Interviewer: How does an antibody grip a site made mostly of loops, with greasy and aromatic side chains scattered among charged ones?

Designer: It has to cover the nonpolar groups without stranding the charges. Our target is a DUF4087 domain-containing protein from Gammaproteobacteria. The structures and binding effects we discuss are all computed, not measured.

Interviewer: The target sequence is: MKYFVILVSCIIIFSLWPSWSDGPYEVYWIDGEKSLGYSLGEGAYIRRIESPRKMEANEKYISMYACPDDSCGFYYIDKTKDHQFAEASEFVFGPYTKAKFMELQQTMLLPKLDTE

The starting antibody Fv, numbered sequentially along each chain, is: VH: DVQLQESGPSLVKPSQTLSLTCSVTGDSISSGIWSWIRKFPGNRLEYMGYVLNSRITLYNPSLKSRISITRDTSKNQYYLDLNSVTTEDTATYYCANKNFAYWGQGTLVTVSA VL: DIVLTQSPATLSVTPGNSVSLSCRASQSVGSLLHWYQQKSHESPRLLIKYASELVSGIPSRFSGSGSGTDFTLSINSVETEDFGMYFCQQVRSSLVTFGGGTKLEIK

Modelled complex:
């Protein structure tokens, strides 16, 4: 299983400088694996999605292209329903094909991803 | 279906430690947040805290010096220890799963000399 | 801490009439507010999540509204099985808090 991200102080520069963030959402690395997490503070995270490649956020949503278990697809997060106690199915949606995601992007005003 | 059930003593003397067990069926406690909540006489609910794993807990600041929440994934149980109790700790104690969709039936603990 | 203030403390109603219960937050919780019913000798029962989403299996006479700081639980045509305590809960902050409750009693 089981990667819980605990950012240990032995990675000083990386732990002080997340590669991407939007409010409580941060990209982090554990054992060479990239994840998007919901920060609980003090270097602790609840993982929201594995292997994110591209991400864009607006006020309500995060759009993502991600490859959990080496199976790639498009996802979005509804930030208005996410909190530390939330079930992922209530606020993380996907995977979608590119065609379906482009449709959702227009109808829901999801953040635009650079898909090329 | 997820089911949670509290167990432990119904009477504890002042200054002792109150210790409760939550037994969970229908879901594994190895993932997610698992909570303790109590309800005082007069119907006031207080969130006590949670355990996420062996290293990550959140405790209500009003209880922080006295509370410990732990788990045993092999038994699918998690625990509440509340030290140095007083009569003001008399309450019905509930365990609940991470999205608060499932609660135990509650166990009344009376703190009395 | 985010304080939730519920009013009224007690509400007496004749079955068949409709009621509204109020919950006010000391600071904005967005839509991260849930409603529970608790009858005597039972555990809390989740009725409404995210201010307005009816939980599966809950009768449609229950509804929720509001956002930010002011929230309302409505019960259309109260039935005798609806009496008991009603609590609001916020999950916006890291420390969960509950309202003081409204007791719904049958007149």
């Amino acid at each position: 299983m089981k990667y819980f991200v605990i950012l240990v102080s032995c990675i000083i520069i990386f732990s002080l400088w997340p590669s991407w963030s939007d409010g409580p959402y941060e990209v982090y690395w554990i054992d060479g694996e990239k994840s998007l997490g919901y920060s609980l503070g003090e270097g602790a995270y609840i993982r929201r999605i594995e292997s994110p490649r591209k991400m864009e956020a607006n006020e309500k949503y995060i759009s993502m292209y991600a490859c959990p278990d080496d199976s790639c697809g498009f996802y979005y997060i509804d930030k208005t329903k996410d909190h530390q106690f939330a079930e992922a199915s209530e606020f993380v949606f996907g995977p979608y094909t590119k065609a379906k995601f482009m449709e959702l992007q227009q109808t829901m005003l999801l953040p635009k991803l650079d898909t090329e | 279906d997820v089911q949670l059930q509290e167990s432990g003593p119904s009477l504890v003397k002042p200054s002792q430690t109150l210790s409760l067990t939550c037994s969970v069926t229908g879901d594994s406690i190895s993932s997610g947040i698992w909570s303790w909540i109590r309800k005082f006489p007069g119907n006031r609910l207080e969130y006590m805290g949670y355990v996420l794993n062996s290293r990550i807990t959140l405790y209500n600041p009003s209880l922080k010096s006295r509370i410990s929440i732990t788990r045993d994934t092999s038994k699918n149980q998690y625990y509440l220890d509340l030290n140095s109790v007083t009569t003001e700790d008399t309450a019905t104690y509930y365990c609940a799963n991470k999205n608060f969709a499932y609660w135990g039936q509650g166990t009344l603990v009376t703190v009395s000399a | 801490d985010i304080v939730l203030t519920q009013s009224p403390a007690t509400l007496s109603v004749t079955p068949g009439n409709s009621v509204s219960l109020s919950c006010r937050a000391s600071q904005s919780v967005g839509s991260l507010l849930h409603w529970y019913q608790q009858k005597s000798h039972e555990s809390p029962r989740l009725l409404i999540k995210y201010a307005s989403e009816l939980v599966s299996g809950i009768p449609s006479r229950f509804s929720g509204s509001g956002s930010g700081t002011d929230f309302t639980l409505s019960i259309n045509s109260v039935e005798t099985e609806d009496f008991g305590m009603y609590f609001c809960q916020q999950v916006r902050s890291s420390l969960v808090t509950f309202g003081g409750g409204t007791k719904l009693e049958i007149k």

What about a candidate with glycine in place of heavy Ser54, in CDR-H2?

Designer: The starting design has no reliable pose, so Ser54 has no known partner. Predicted stability is essentially unchanged. The pose stays uncertain, and the starting design remains the current lead.

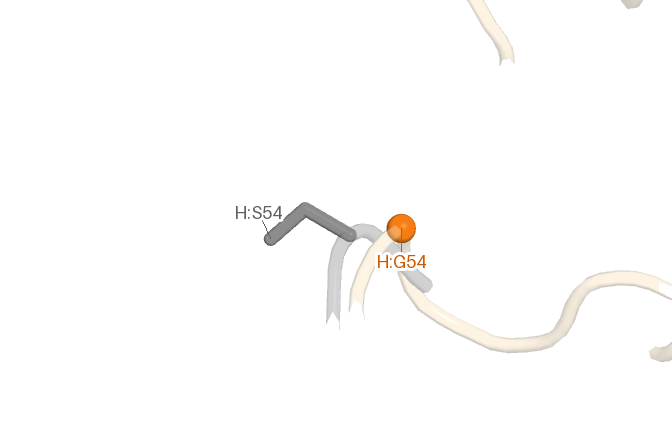
Glycine in place of heavy Ser54, with old side chains gray, new ones orange and target residues blue, though none is near enough to appear here. In every panel, a dashed line is a polar contact in that particular model; the text follows the consensus of the predictions, so the two can differ.

Interviewer: And valine in place of light Tyr50, in CDR-L2?

Designer: Tyr50 likewise has no contacts we can trust. The edit is predicted to stabilize the complex greatly, making this the current lead. A defined pose emerges, with Val50 against the target's Lys81 and Phe91. Perhaps the smaller side chain lets that loop approach.

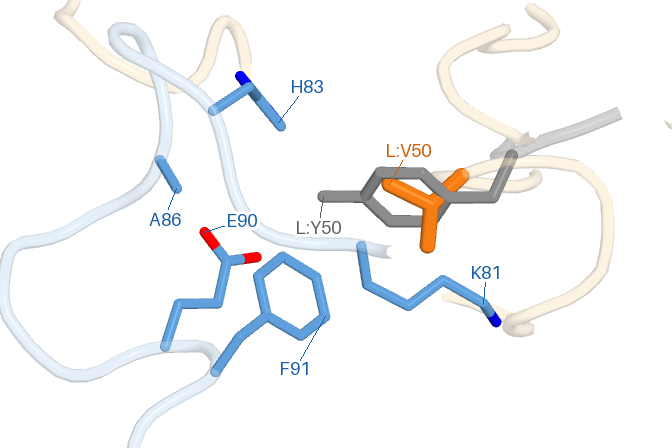
Valine in place of light Tyr50, with target Lys81, Glu90 and Phe91.

Interviewer: What does tyrosine in place of heavy Asn99 do?

Designer: This CDR-H3 asparagine lies against target Ala86 and Glu87 and makes a backbone-to-backbone hydrogen bond with Phe85. Strong destabilization is predicted. Tyrosine keeps the packing, but that bond disappears, as does heavy Lys98's salt bridge to Glu87. The ring may displace the loop.

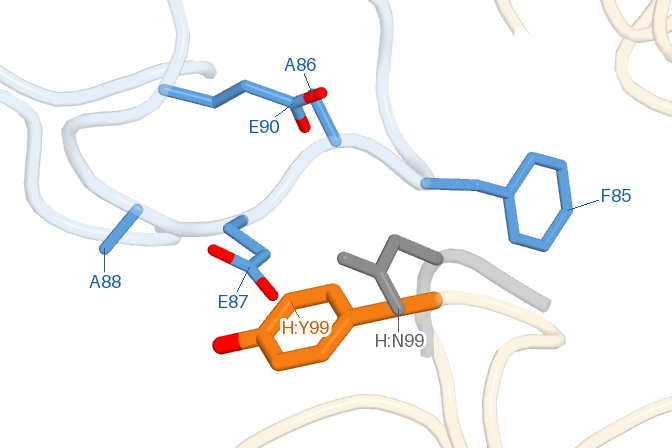
Tyrosine in place of heavy Asn99, with target Phe85, Ala86 and Glu87.

Interviewer: How about serine in place of heavy Tyr50?

Designer: That CDR-H2 tyrosine rests on target Phe85. The edit is predicted to destabilize the complex severely. No dependable pose remains, suggesting that the contact between the rings helps seat the target.

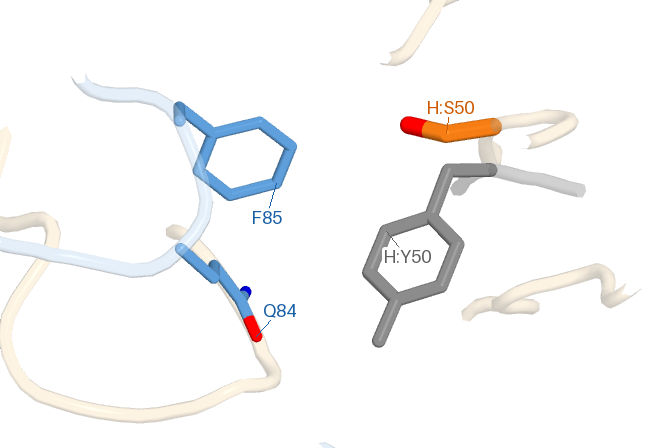
Serine in place of heavy Tyr50, with target Gln84 and Phe85.

Interviewer: And valine in place of heavy Asn99?

Designer: Again we start from asparagine's backbone bond to Phe85 and its packing on Ala86 and Glu87. The complex is predicted to be much less stable. Valine retains the packing without the bond. Since it is small, bulk alone seems an insufficient explanation; asparagine's polarity or backbone preferences may matter.

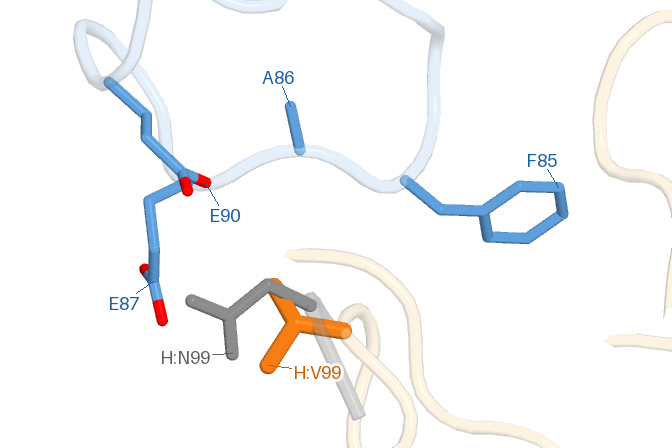
Valine in place of heavy Asn99, with target Phe85, Ala86 and Glu87.

Interviewer: Take leucine in place of heavy Ile33, with isoleucine in place of heavy Lys98.

Designer: Ile33, in CDR-H1, touches target Ile46 and Phe85, while Lys98 pairs with Glu87. Together the edits are predicted to stabilize the complex, and both enter the current lead. Leu33 keeps the same partners, Ile98 spans Phe85, Ala86 and Glu87, and light Ser94 gains a hydrogen bond to Gln84. Broader packing may outweigh losing the salt bridge, Asn99's backbone bond and heavy Leu52's contact with Leu40. Neither edit can take sole credit.

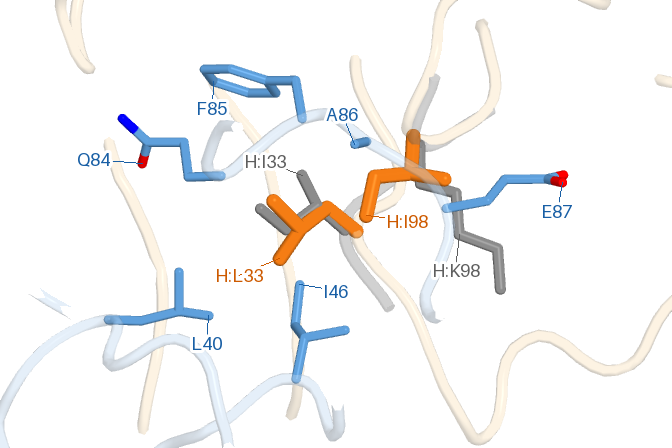
Leucine in place of heavy Ile33 and isoleucine in place of heavy Lys98, with target Ile46, Phe85 and Glu87.

Interviewer: What about tryptophan in place of heavy Ile56?

Designer: Ile56, in CDR-H2, sits against target Ala44. The prediction is a large loss of stability. Tryptophan reaches Leu40, Gly41, Glu42 and Ala44, but light Leu32 loses Lys81, and light Val50 loses Lys81 and Phe91. The ring may tilt the target away from the light chain.

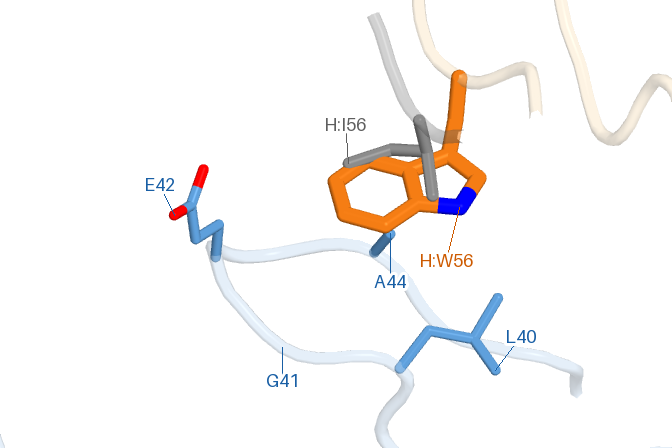
Tryptophan in place of heavy Ile56, with target Leu40, Gly41, Glu42 and Ala44.

Interviewer: And arginine in place of heavy Phe100, in CDR-H3?

Designer: Phe100 contacts target Phe85. This candidate is predicted to destabilize the complex sharply. Arginine forms a salt bridge with Glu87, while heavy Ile98 loses Ala86 and Glu87 and light Ser94 loses Gln84. The charge pair apparently cannot replace the aromatic packing.

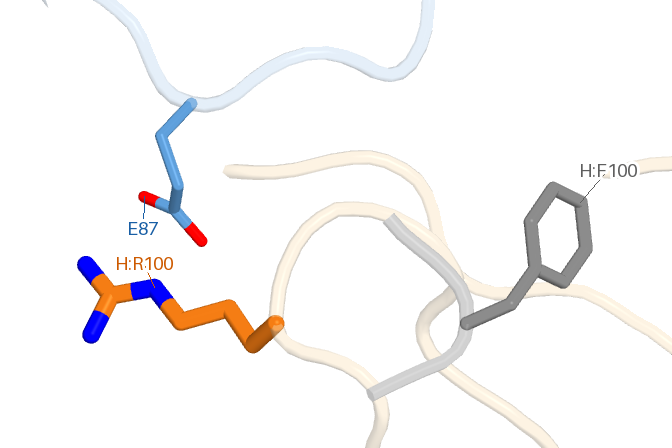
Arginine in place of heavy Phe100, with target Glu87 and the old binder overlaid on the new pose.

Interviewer: Suppose we have tyrosine in place of heavy Leu52, and aspartate in place of light Val50?

Designer: Leu52, in CDR-H2, only grazes target Leu40 and Ala44; Val50 rests on Lys81 and Phe91. Predicted stability falls steeply. Tyr52 packs against Leu40, Ala44, Tyr45 and Ile46 and hydrogen-bonds to Tyr45's backbone. However, Asp50 sits near the negative Glu90, and light residues 32, 50 and 53 lose their packing on Lys81. Repulsion is plausible, though the two effects cannot be separated.

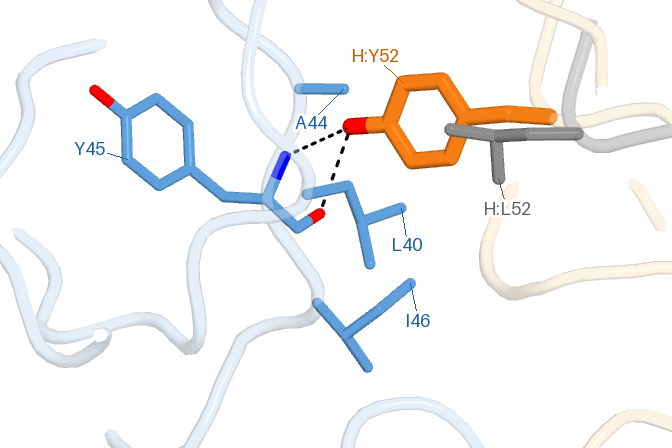
Tyrosine in place of heavy Leu52, with target Leu40, Ala44, Tyr45 and Ile46.

Interviewer: What happens with threonine in place of heavy Tyr50?

Designer: Tyr50 still leans on target Phe85. Removing its ring is predicted to destabilize the complex greatly. Threonine hardly reaches Phe85, although heavy Tyr47 now touches it. Like serine, threonine seems too short to fill this space.

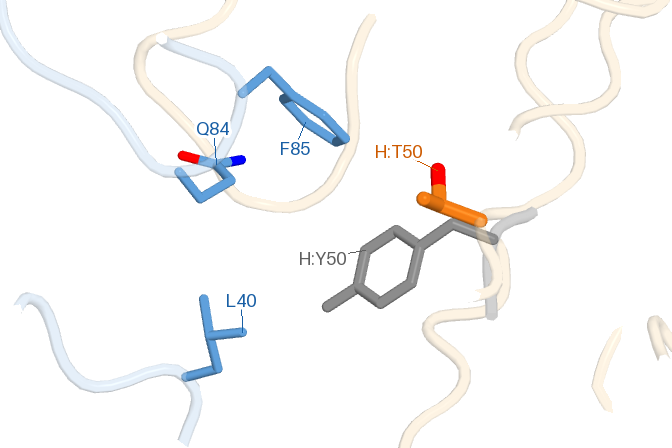
Threonine in place of heavy Tyr50, with target Leu40, Gln84 and Phe85.

Interviewer: And methionine in place of heavy Leu33, with asparagine in place of light His34?

Designer: Leu33 meets target Ile46 and Phe85, and His34, in CDR-L1, just brushes His83. The pair is predicted to destabilize the complex. Methionine keeps Phe85 but trades Ile46 for Leu40, and asparagine finds no lasting partner. Either edit could loosen the fit.

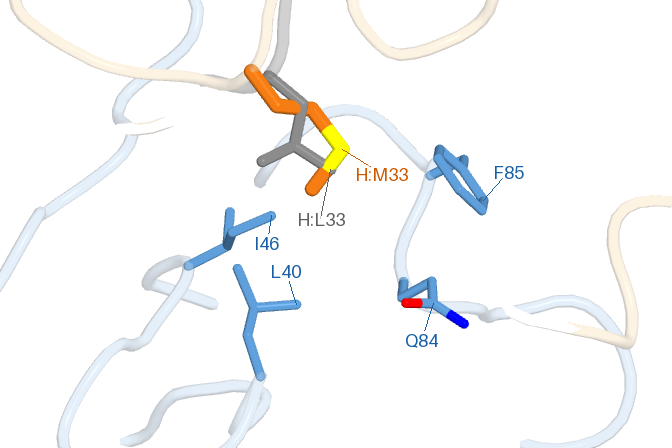
Methionine in place of heavy Leu33, with target Leu40, Ile46 and Phe85 and the old binder overlaid on the new pose.

Interviewer: How does tyrosine in place of heavy Ile98 fare?

Designer: Ile98 covers target Phe85, Ala86 and Glu87. A much less stable complex is predicted. Tyrosine keeps only Glu87, heavy Leu33 leaves Ile46, and light Glu53 ends up near the like-charged Glu90. The ring probably shifts the whole interface.

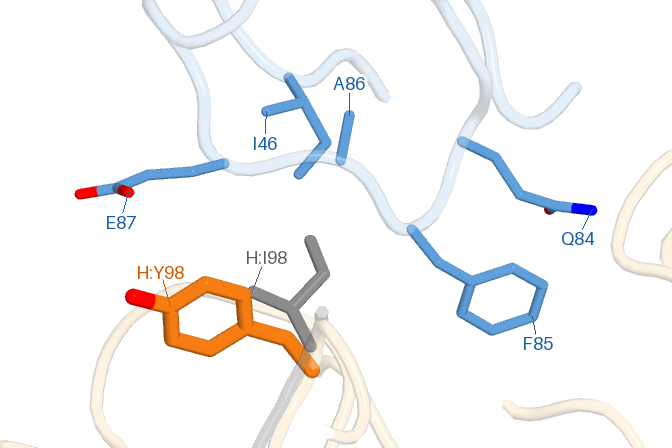
Tyrosine in place of heavy Ile98, with target Phe85, Ala86 and Glu87.

Interviewer: What about isoleucine in place of both heavy Leu33 and heavy Asn99?

Designer: Leu33 touches target Ile46 and Phe85, and Asn99 now packs on Glu87. These edits are predicted to destabilize the complex heavily. Ile33 keeps only Ile46; Ile99 gains Phe85 and Ala86, but neighboring Ile98 loses Ala86 and Glu87. The result fits a preference for asparagine at 99, without isolating it.

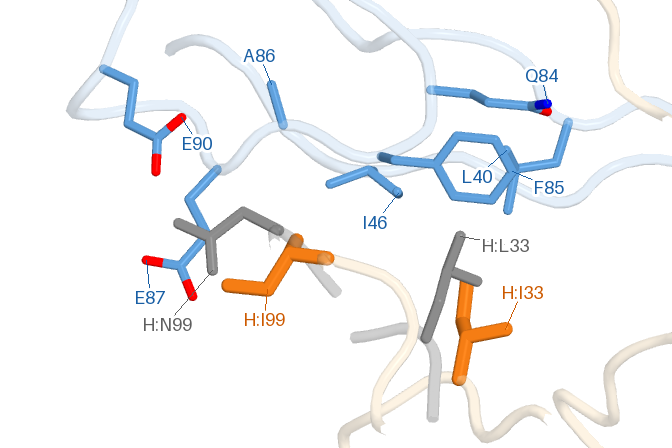
Isoleucine in place of heavy Leu33 and heavy Asn99, with target Ile46, Phe85, Ala86 and Glu87.

Interviewer: And leucine in place of light Ser31, in CDR-L1?

Designer: Ser31 makes only glancing contact with target Thr80. Leucine is predicted to stabilize the complex, giving a new current lead. It packs on Thr80 and Lys81, and heavy Asn99 regains its backbone bond to Phe85. Lysine's long hydrocarbon stem probably offers leucine a nonpolar surface.

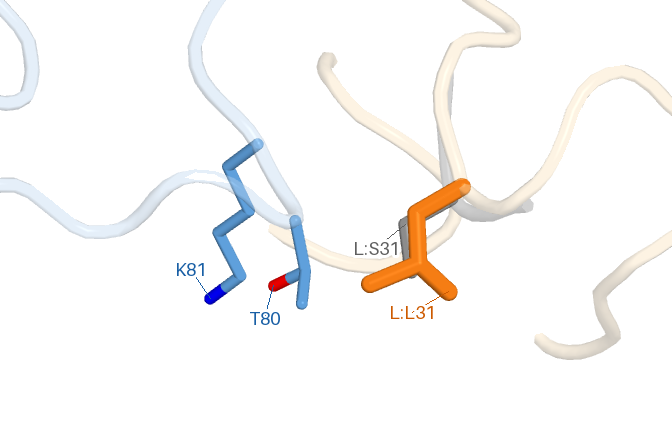
Leucine in place of light Ser31, with target Thr80 and Lys81.

Interviewer: On this background, what does tryptophan in place of heavy Ile56 do?

Designer: Ile56 still contacts target Ala44. This time predicted stability hardly moves, so the current lead stands. Tryptophan again spans Leu40, Gly41, Glu42 and Ala44, while heavy Arg55 loses its hydrogen bond to Glu42's backbone. The light chain holds its contacts, perhaps steadied by Leu31.

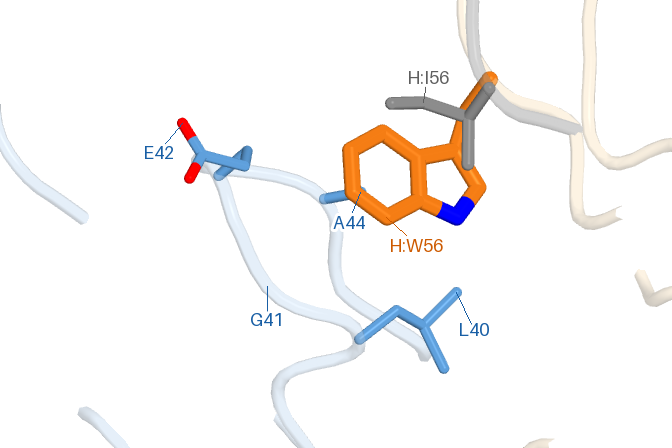
Tryptophan in place of heavy Ile56 on the light Leu31 background, with target Leu40, Gly41, Glu42 and Ala44.

Interviewer: Which design comes out best overall?

Designer: The one with heavy Leu33 and Ile98 and light Leu31 and Val50. It has a confidently modelled interface and is predicted to form a far more stable complex than the starting design.

Its sequence is: VH: DVQLQESGPSLVKPSQTLSLTCSVTGDSISSGLWSWIRKFPGNRLEYMGYVLNSRITLYNPSLKSRISITRDTSKNQYYLDLNSVTTEDTATYYCANINFAYWGQGTLVTVSA VL: DIVLTQSPATLSVTPGNSVSLSCRASQSVGLLLHWYQQKSHESPRLLIKVASELVSGIPSRFSGSGSGTDFTLSINSVETEDFGMYFCQQVRSSLVTFGGGTKLEIK

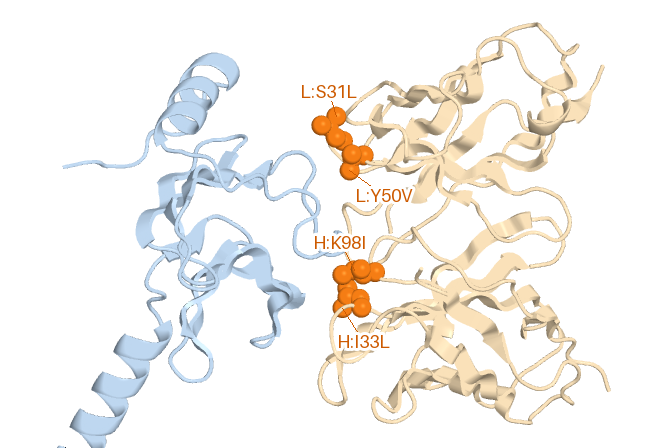
The whole final complex, with the target pale blue, the binder pale orange and side chains that differ from the start as orange spheres.

Interviewer: So what does this target want from a binder?

Designer: The predictions favor a nonpolar enclosure for target Phe85: aromatic rings at heavy 50 and 100, with aliphatic side chains at heavy 33 and 98 and light 91 and 96. Asparagine suits heavy 99, where it hydrogen-bonds to Phe85's backbone and to Glu90. Around target Lys81, they favor leucines at light 31 and 32 and a compact valine at light 50. Salt bridges complete the modelled interface, from light Glu53 to Lys81 and light Lys49 to Glu90.

They argue against small polar residues at heavy 50, tyrosine at heavy 98, arginine at heavy 100, nonpolar or aromatic replacements at heavy 99 and, more tentatively, negative charge near Glu90. Tryptophan at heavy 56 is neutral at best, so extra contacts are worth judging by what they cost elsewhere.